Q: What surface does this minibinder cover on its target, a deoxyribonucleoside regulator from Bacillota?

A: A patch of helices and loops, where nonpolar side chains lie among polar and charged ones.

Q: Here is the target: MDKQKEQLSVEVARLYYQADLGQQEIATRLGVSRPTVSRLLQNAKTKGYVKIEVQDPFSNLTELAVALKEKYQLKNVTVAFSQTNDYSEITKQISQSAAEYLEEIIHDGDILGVSWGTTMYKIAQKLAPLKAEIKVVQLKGGVSHSDVNTYAAETLALFGAAYDTAPVSLPLPVVLDNPLAKQMVEADRHIKNIIELGKKANIAIFTVGTVRDEALLFRLGYFSDQEKARLKEKAVGDICSRFFTIDGEIADEKMDERTIGINLQELKQKETAILVAGGERKIKAIHGALRGGYANHFITDQFTAKQLLEQNFIN

And the 64-residue starting binder: MSLKDLLRETFEIADEYFNYFGDDSFVETWLKFIRQYFEDGSVDEEEFEEFKKILEEFRRRRKR

Folding the sequences together gives this model.
Amino acid sequence: MDKQKEQLSVEVARLYYQADLGQQEIATRLGVSRPTVSRLLQNAKTKGYVKIEVQDPFSNLTELAVALKEKYQLKNVTVAFSQTNDYSEITKQISQSAAEYLEEIIHDGDILGVSWGTTMYKIAQKLAPLKAEIKVVQLKGGVSHSDVNTYAAETLALFGAAYDTAPVSLPLPVVLDNPLAKQMVEADRHIKNIIELGKKANIAIFTVGTVRDEALLFRLGYFSDQEKARLKEKAVGDICSRFFTIDGEIADEKMDERTIGINLQELKQKETAILVAGGERKIKAIHGALRGGYANHFITDQFTAKQLLEQNFIN
Amino acid sequence: MSLKDLLRETFEIADEYFNYFGDDSFVETWLKFIRQYFEDGSVDEEEFEEFKKILEEFRRRRKR
Repeated sequence: MDKQKEQLSVEVARLYYQADLGQQEIATRLGVSRPTVSRLLQNAKTKGYVKIEVQDPFSNLTELAVALKEKYQLKNVTVAFSQTNDYSEITKQISQSAAEYLEEIIHDGDILGVSWGTTMYKIAQKLAPLKAEIKVVQLKGGVSHSDVNTYAAETLALFGAAYDTAPVSLPLPVVLDNPLAKQMVEADRHIKNIIELGKKANIAIFTVGTVRDEALLFRLGYFSDQEKARLKEKAVGDICSRFFTIDGEIADEKMDERTIGINLQELKQKETAILVAGGERKIKAIHGALRGGYANHFITDQFTAKQLLEQNFIN
Repeated sequence: MSLKDLLRETFEIADEYFNYFGDDSFVETWLKFIRQYFEDGSVDEEEFEEFKKILEEFRRRRKR
């Protein structure tokens, strides 16, 4: 051990880390070459004269993603950073993350099934152009019975523009009052072909809705006040307008029977079923969806991730 | 279920269907289902003929 070299390594480390001198300044001061200063700094780290710890404010996101993946047996989890626990900020961040994720995973020949709603519209607004040869299909009905806009048409148009494809719409309401009308409508060859394309879609992307009074689905004119009250009692949320309990079971079998579009069992079987959701208002709905196995890819924020890991939903 | 309610709901869809697809192929499918309901007694002959007339009138108007 060269005692003089080791003492010089400590001195160089003090000048560099404590006095904030550049390596060339240290070299000049000590009468050595800059490469010698670099080697002495490396020696100081190797010998333990300096210990470096990096505080990574983003390291928690990876740990949360791994924990969620294990808790819900998911294929992939992305936890986006949100500056605040505000629903608008969370939605902005998870929508950006979802748009970026689609860019990573979409390849030529893919069929992308999409839902609609405010989160889906925000994702669609953030899409980057992609030159893959793909098909885009609407998974659920999107014709409103009220003057409230679903944004279904706008959402599909944005996906079509970004991916240079003519999206396949489903020009029907979400749910029909008459189960016979539902059977007759879905037997038509055009409608049947759209629904079959949605079943063939290897990638599905969707969000979860809630059963709050303010929920978009409750303002579209599909449900009586009595039906809304029953759904609020039994369901914690919906995917593609199909309602489920906290345990991920169908909340209302007769309502589900009258609902148009992809069913939850078909989502459960997809290679890539992406749930994009976050915010305190959606915690129970997200849990029910993941407990039911209706998504195998999940995109959320760190506040939502922490709540899902910490809360006990057993009652 | 009344035939009136069935007619109302299916007709609420028919214009959207035609505007999107540009054809009326659904008419044959819906007539097939209503014929089955007549055969099993769920609708009577007057209801069946009325449904049939309304669907054919819809098809005729959309021919242009």

How are mutants judged?

A: Each is compared with the parent, the best design so far. All structures and outcomes are computed, and none is confirmed experimentally.

Q: Does the binder mutant with F26L and Y37L bind less or more avidly than the parent?

A: Less avidly, by prediction. Leu26 keeps the backbone hydrogen bond to target Asp188 and adds target Val185, but Leu37 only grazes target Leu180, where the tyrosine rested. Neither edit is tested alone.

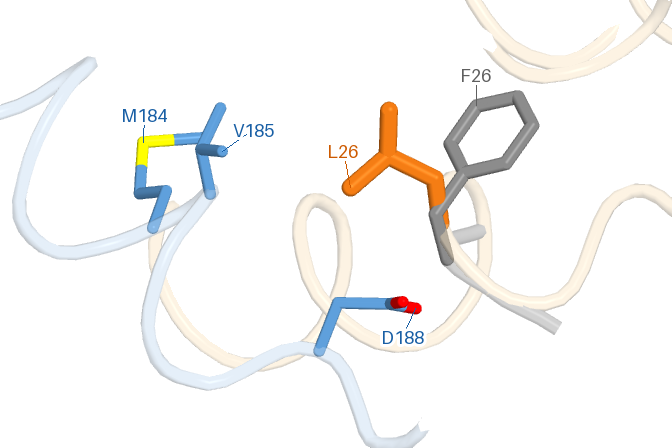
F26L beside target Met184, Val185 and Asp188, with the old side chain gray, the new one orange and target residues blue. Each close-up shows one of several predicted models, with close polar atoms joined by dashes; the text follows the consensus of the predictions, so the two can differ.

Q: What is the impact of E16M, D23A and F33M?

A: Predicted binding strength is about the same, so the parent stays. Met16 trades target Pro171 for Pro173, Ala23 gives up a hydrogen bond to target His190, and Met33 retains only target Met184. Gains and losses may cancel.

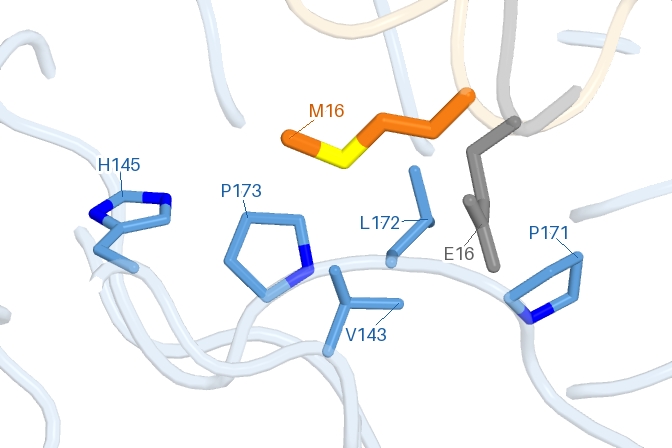
E16M near target Val143, Pro171 and Pro173.

Q: How should F21Y rank against the parent?

A: Far below it in predicted binding. Binder Phe21 nestles among target Pro171, His190, Ile191 and Ile194, and the mutant cannot be placed reliably. That largely nonpolar pocket may have no room or partner for a hydroxyl.

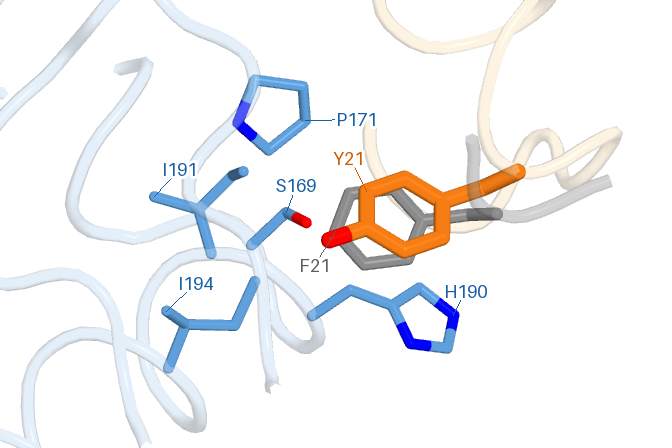
F21Y among target Pro171, His190, Ile191 and Ile194.

Q: Any binding benefit from E16V, Y17W and F33I?

A: None, the set is a predicted liability. Trp17 hydrogen-bonds to the backbone of target Pro171, whereas tyrosine bonded to target Asp188. Val16 loses target Val143, and Ile33 loses target Gln183 and Ala187. Any of these could contribute.

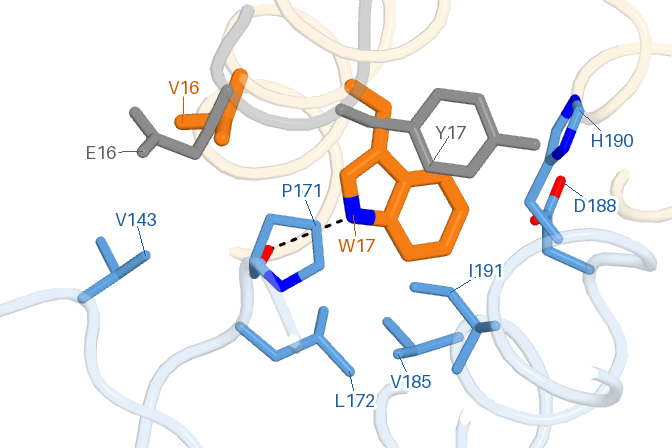
Y17W and E16V near target Val143, Pro171 and Asp188.

Q: Is F33L likely to reinforce the interaction?

A: No, it is predicted to undermine it. Binder Phe33 spans target Gln183, Met184 and Ala187, while leucine reaches only Met184. The broad ring probably covers this helix surface better.

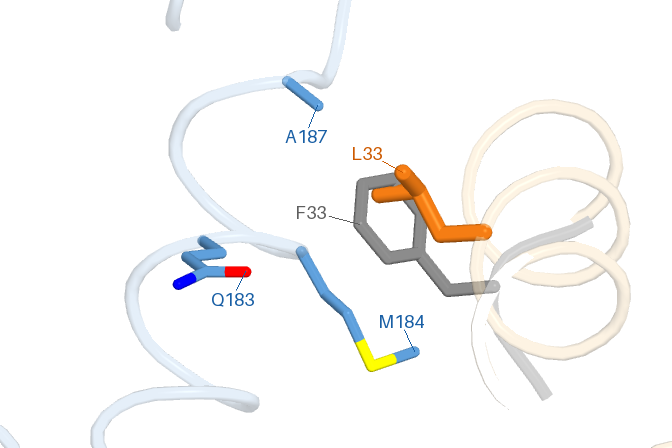
F33L beside target Gln183, Met184 and Ala187.

Q: How does predicted affinity change with E9Y?

A: It falls sharply, and no dependable binding mode emerges. Binder Glu9 hydrogen-bonds to the backbone of target Asp177 and Asn178, despite the aspartate's like charge. A bulky tyrosine presumably cannot reproduce the carboxylate's fit against this loop.

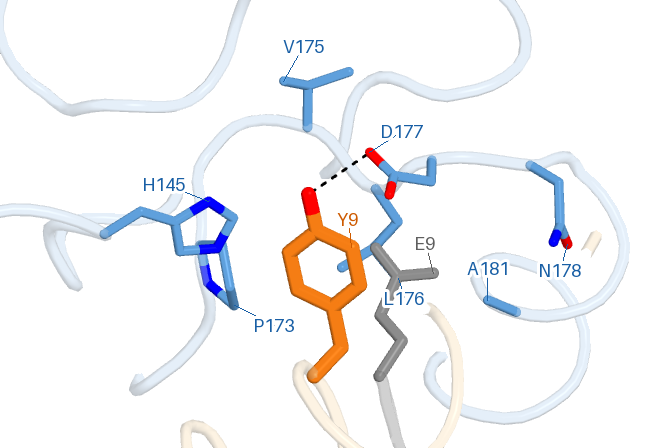
E9Y near target Leu176, Asp177 and Asn178.

Q: Does the mutant with M1Y and F33N bind less or more avidly?

A: Far less avidly, by prediction. Binder Met1 lay against target Asn178, and binder Phe33 against the helix carrying target Met184. The mutant's placement is uncertain. Losing nonpolar cover at 33 is a plausible cause, but the edits are not separated.

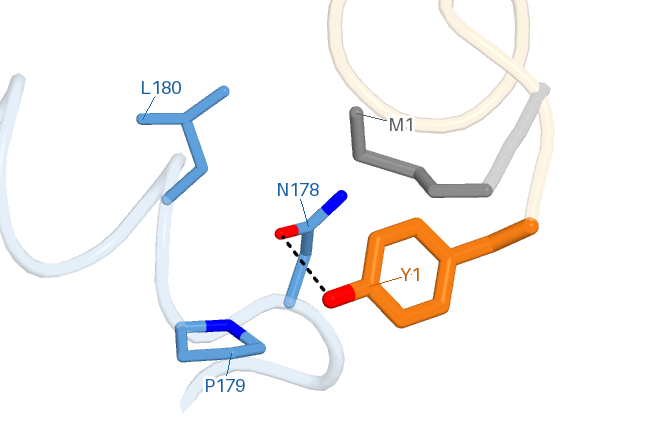
M1Y beside target Asn178, Pro179 and Leu180.

Q: What do Y17H, F18M and R61K do to binding strength?

A: Predicted strength decreases greatly. Binder Tyr17 bonded to target Asp188, while binder Phe18 and Arg61 had no lasting target contact. Without a trustworthy mutant complex, contacts cannot identify the cause.

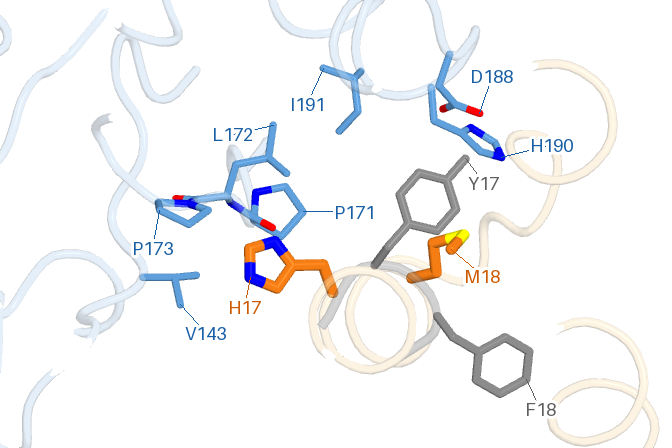
Y17H and F18M, laid onto the parent's pose, near target Pro171, Asp188 and Ile191.

Q: Where does Y20E rank?

A: About level in predicted binding, so the parent stays. Binder Tyr20 touched target Pro171 and bonded to the backbone of target Ser169, and glutamate does neither. Those contacts may be dispensable, or offset by new packing, such as binder Thr10 against target Met184.

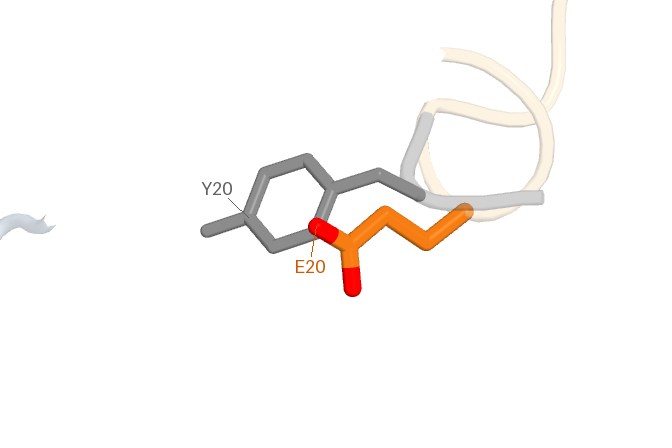
Y20E, with the parent laid onto the mutant's pose.

Q: Any benefit from Y20H and W30I?

A: Yes, a predicted binding benefit, and both edits carry forward. His20 keeps target Pro171 but loses the Ser169 bond. Ile30 only brushes target Met184, whose backbone the tryptophan bonded to. Meanwhile, binder Phe26 and Thr29 settle against that methionine. Removing a bulky ring may let the helix repack, though neither edit earns the credit alone.

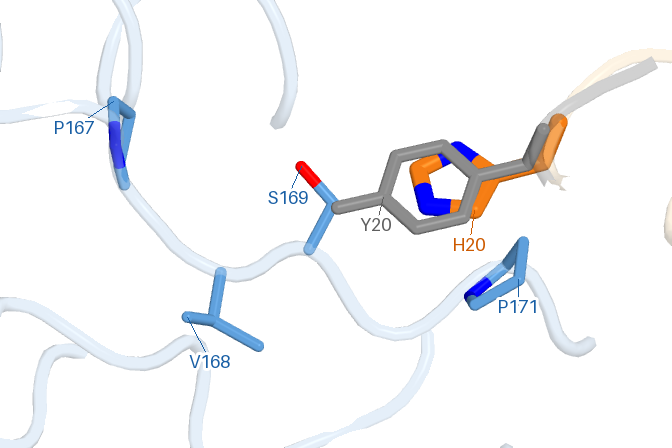
Y20H near target Ser169 and Pro171.

Q: Are H20R, S25G and Y37F likely to reinforce the interaction?

A: No, they are predicted to undermine it badly. Arg20 gains a hydrogen bond to target Ser169, but Phe37 exchanges one to target Gln183 for contact with Leu180, and binder Asp23 loses its bond to target His190. Glycine at 25 might also loosen the binder's second helix.

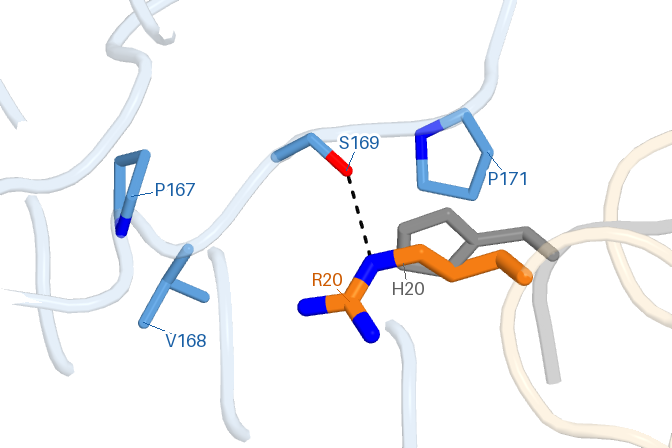
H20R near target Ser169 and Pro171.

Q: Describe the change in predicted affinity with F21L and F26W.

A: It falls steeply, leaving no convincing docked arrangement. Binder Phe21 occupied the pocket by target Ile191 and Ile194, and binder Phe26 met target Met184, Val185 and Asp188. Leucine may underfill the first site, or tryptophan crowd the second.

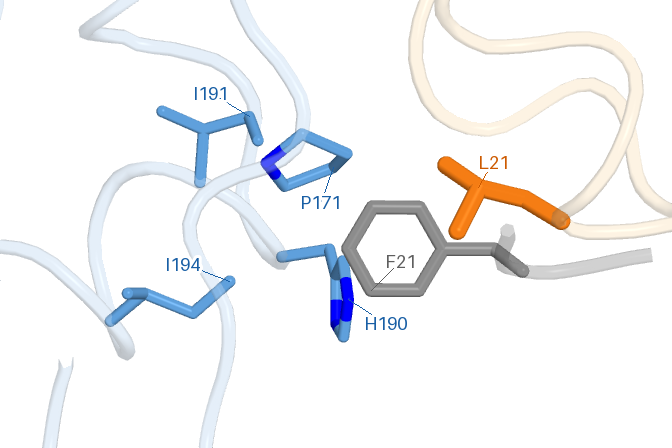
F21L among target Pro171, His190, Ile191 and Ile194.

Q: With E9M and F21Q, is binding less or more avid?

A: Far less avid, by prediction, and the binder's position is unresolved. Met9 lacks the carboxylate that engaged the target loop, and Gln21 brings a polar amide to a mostly nonpolar pocket. Either might explain it.

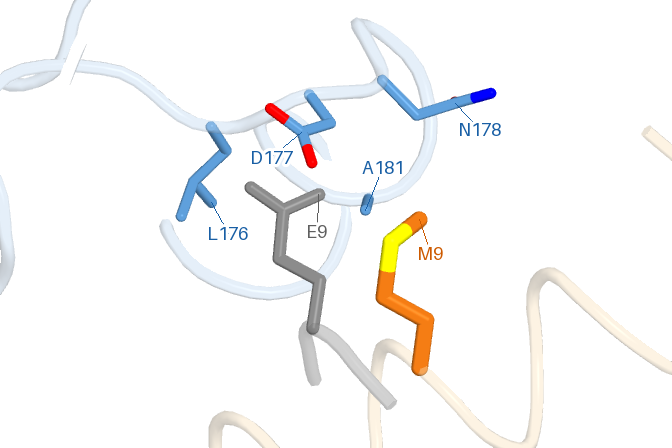
E9M near target Leu176, Asp177 and Asn178.

Q: What is the impact of E16I?

A: Predicted binding strength increases, and this mutant becomes the parent. Binder Glu16 touched target Val143, while isoleucine also reaches target Pro173. A nonpolar side chain probably suits those neighbors better than a charge. Binder His20 also gains a hydrogen bond to target Ser169.

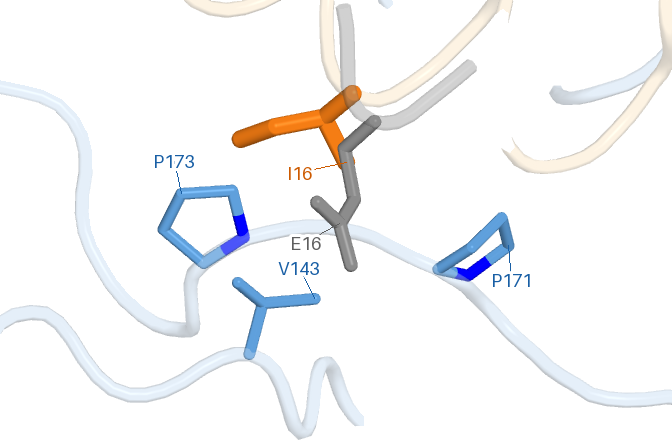
E16I beside target Val143, Pro171 and Pro173.

Q: How does Y17R rank?

A: Below the parent in predicted binding. Arg17 replaces tyrosine's hydrogen bond and packing at target Asp188 with a salt bridge, while binder Phe21 loses target Ile191. The charge pair apparently does not repay the disturbed packing.

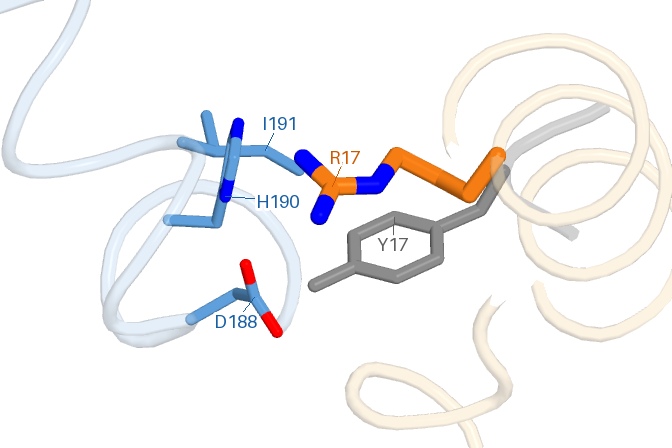
Y17R beside target Asp188, His190 and Ile191.

Q: Any binding benefit from E9Q, F33Y and I34V?

A: None, they are a large predicted liability. Gln9 removes the like charge near target Asp177 and bonds to it, yet loses the backbone bond to target Asn178. Tyr33 keeps only target Met184, and Val34 loses a faint contact there. Relieving repulsion seems insufficient to offset these losses.

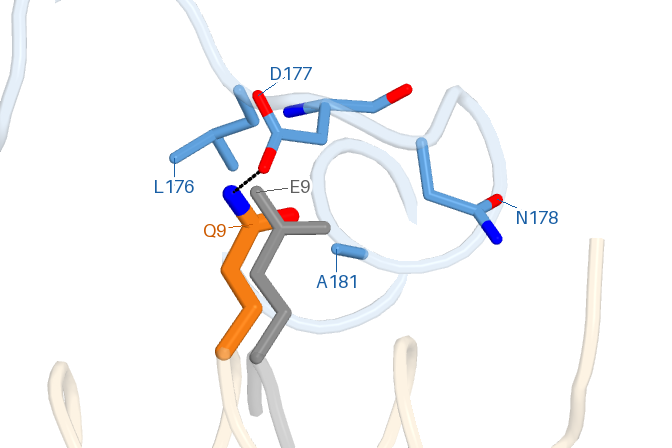
E9Q near target Leu176, Asp177 and Asn178.

Q: Are Y17H, F26L and V43I likely to reinforce the interaction?

A: Yes, reinforcement is predicted, and all three are kept. His17 preserves the hydrogen bond to target Asp188, Leu26 adds one through its backbone, and binder Asp23 gains a salt bridge to target Arg189. Ile43 stays off the interface. Y17H and F26L each appeared in losing mutants, so their effects may depend on the parent and accompanying edits.

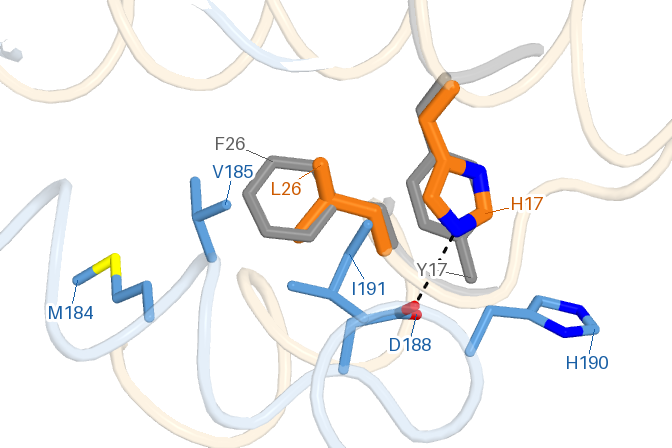
Y17H and F26L near target Val185, Asp188 and Ile191.

Q: Which design is best overall?

A: The one carrying E16I, Y17H, Y20H, F26L, W30I and V43I, predicted to bind far better than the start: MSLKDLLRETFEIADIHFNHFGDDSLVETILKFIRQYFEDGSIDEEEFEEFKKILEEFRRRRKR

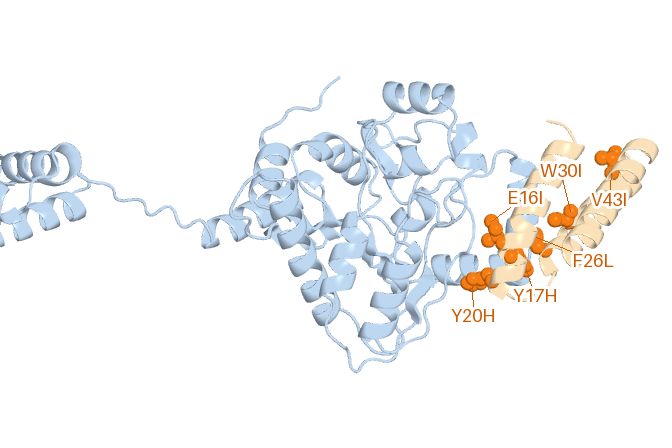
The final complex, with the target pale blue, the binder pale orange and side chains that differ from the start as orange spheres.

Q: What does this target want from a binder?

A: The predictions favor glutamate at binder position 9 for the backbone of target Asp177 and Asn178, phenylalanine at 21 for the pocket by target Ile191 and Ile194, and phenylalanine at 33 across target Met184. They also favor isoleucine at 16 beside target Val143, and a ring at 17 that hydrogen-bonds to target Asp188. Binder His20, Leu26 and Ile30 are supported only in combinations, while binder Leu6 and Ile13 supply nonpolar packing that is never varied.

They disfavor tyrosine at binder position 9 or 21, arginine at 17 and leucine at 33. Even a close chemical relative or a new salt bridge can lower predicted affinity.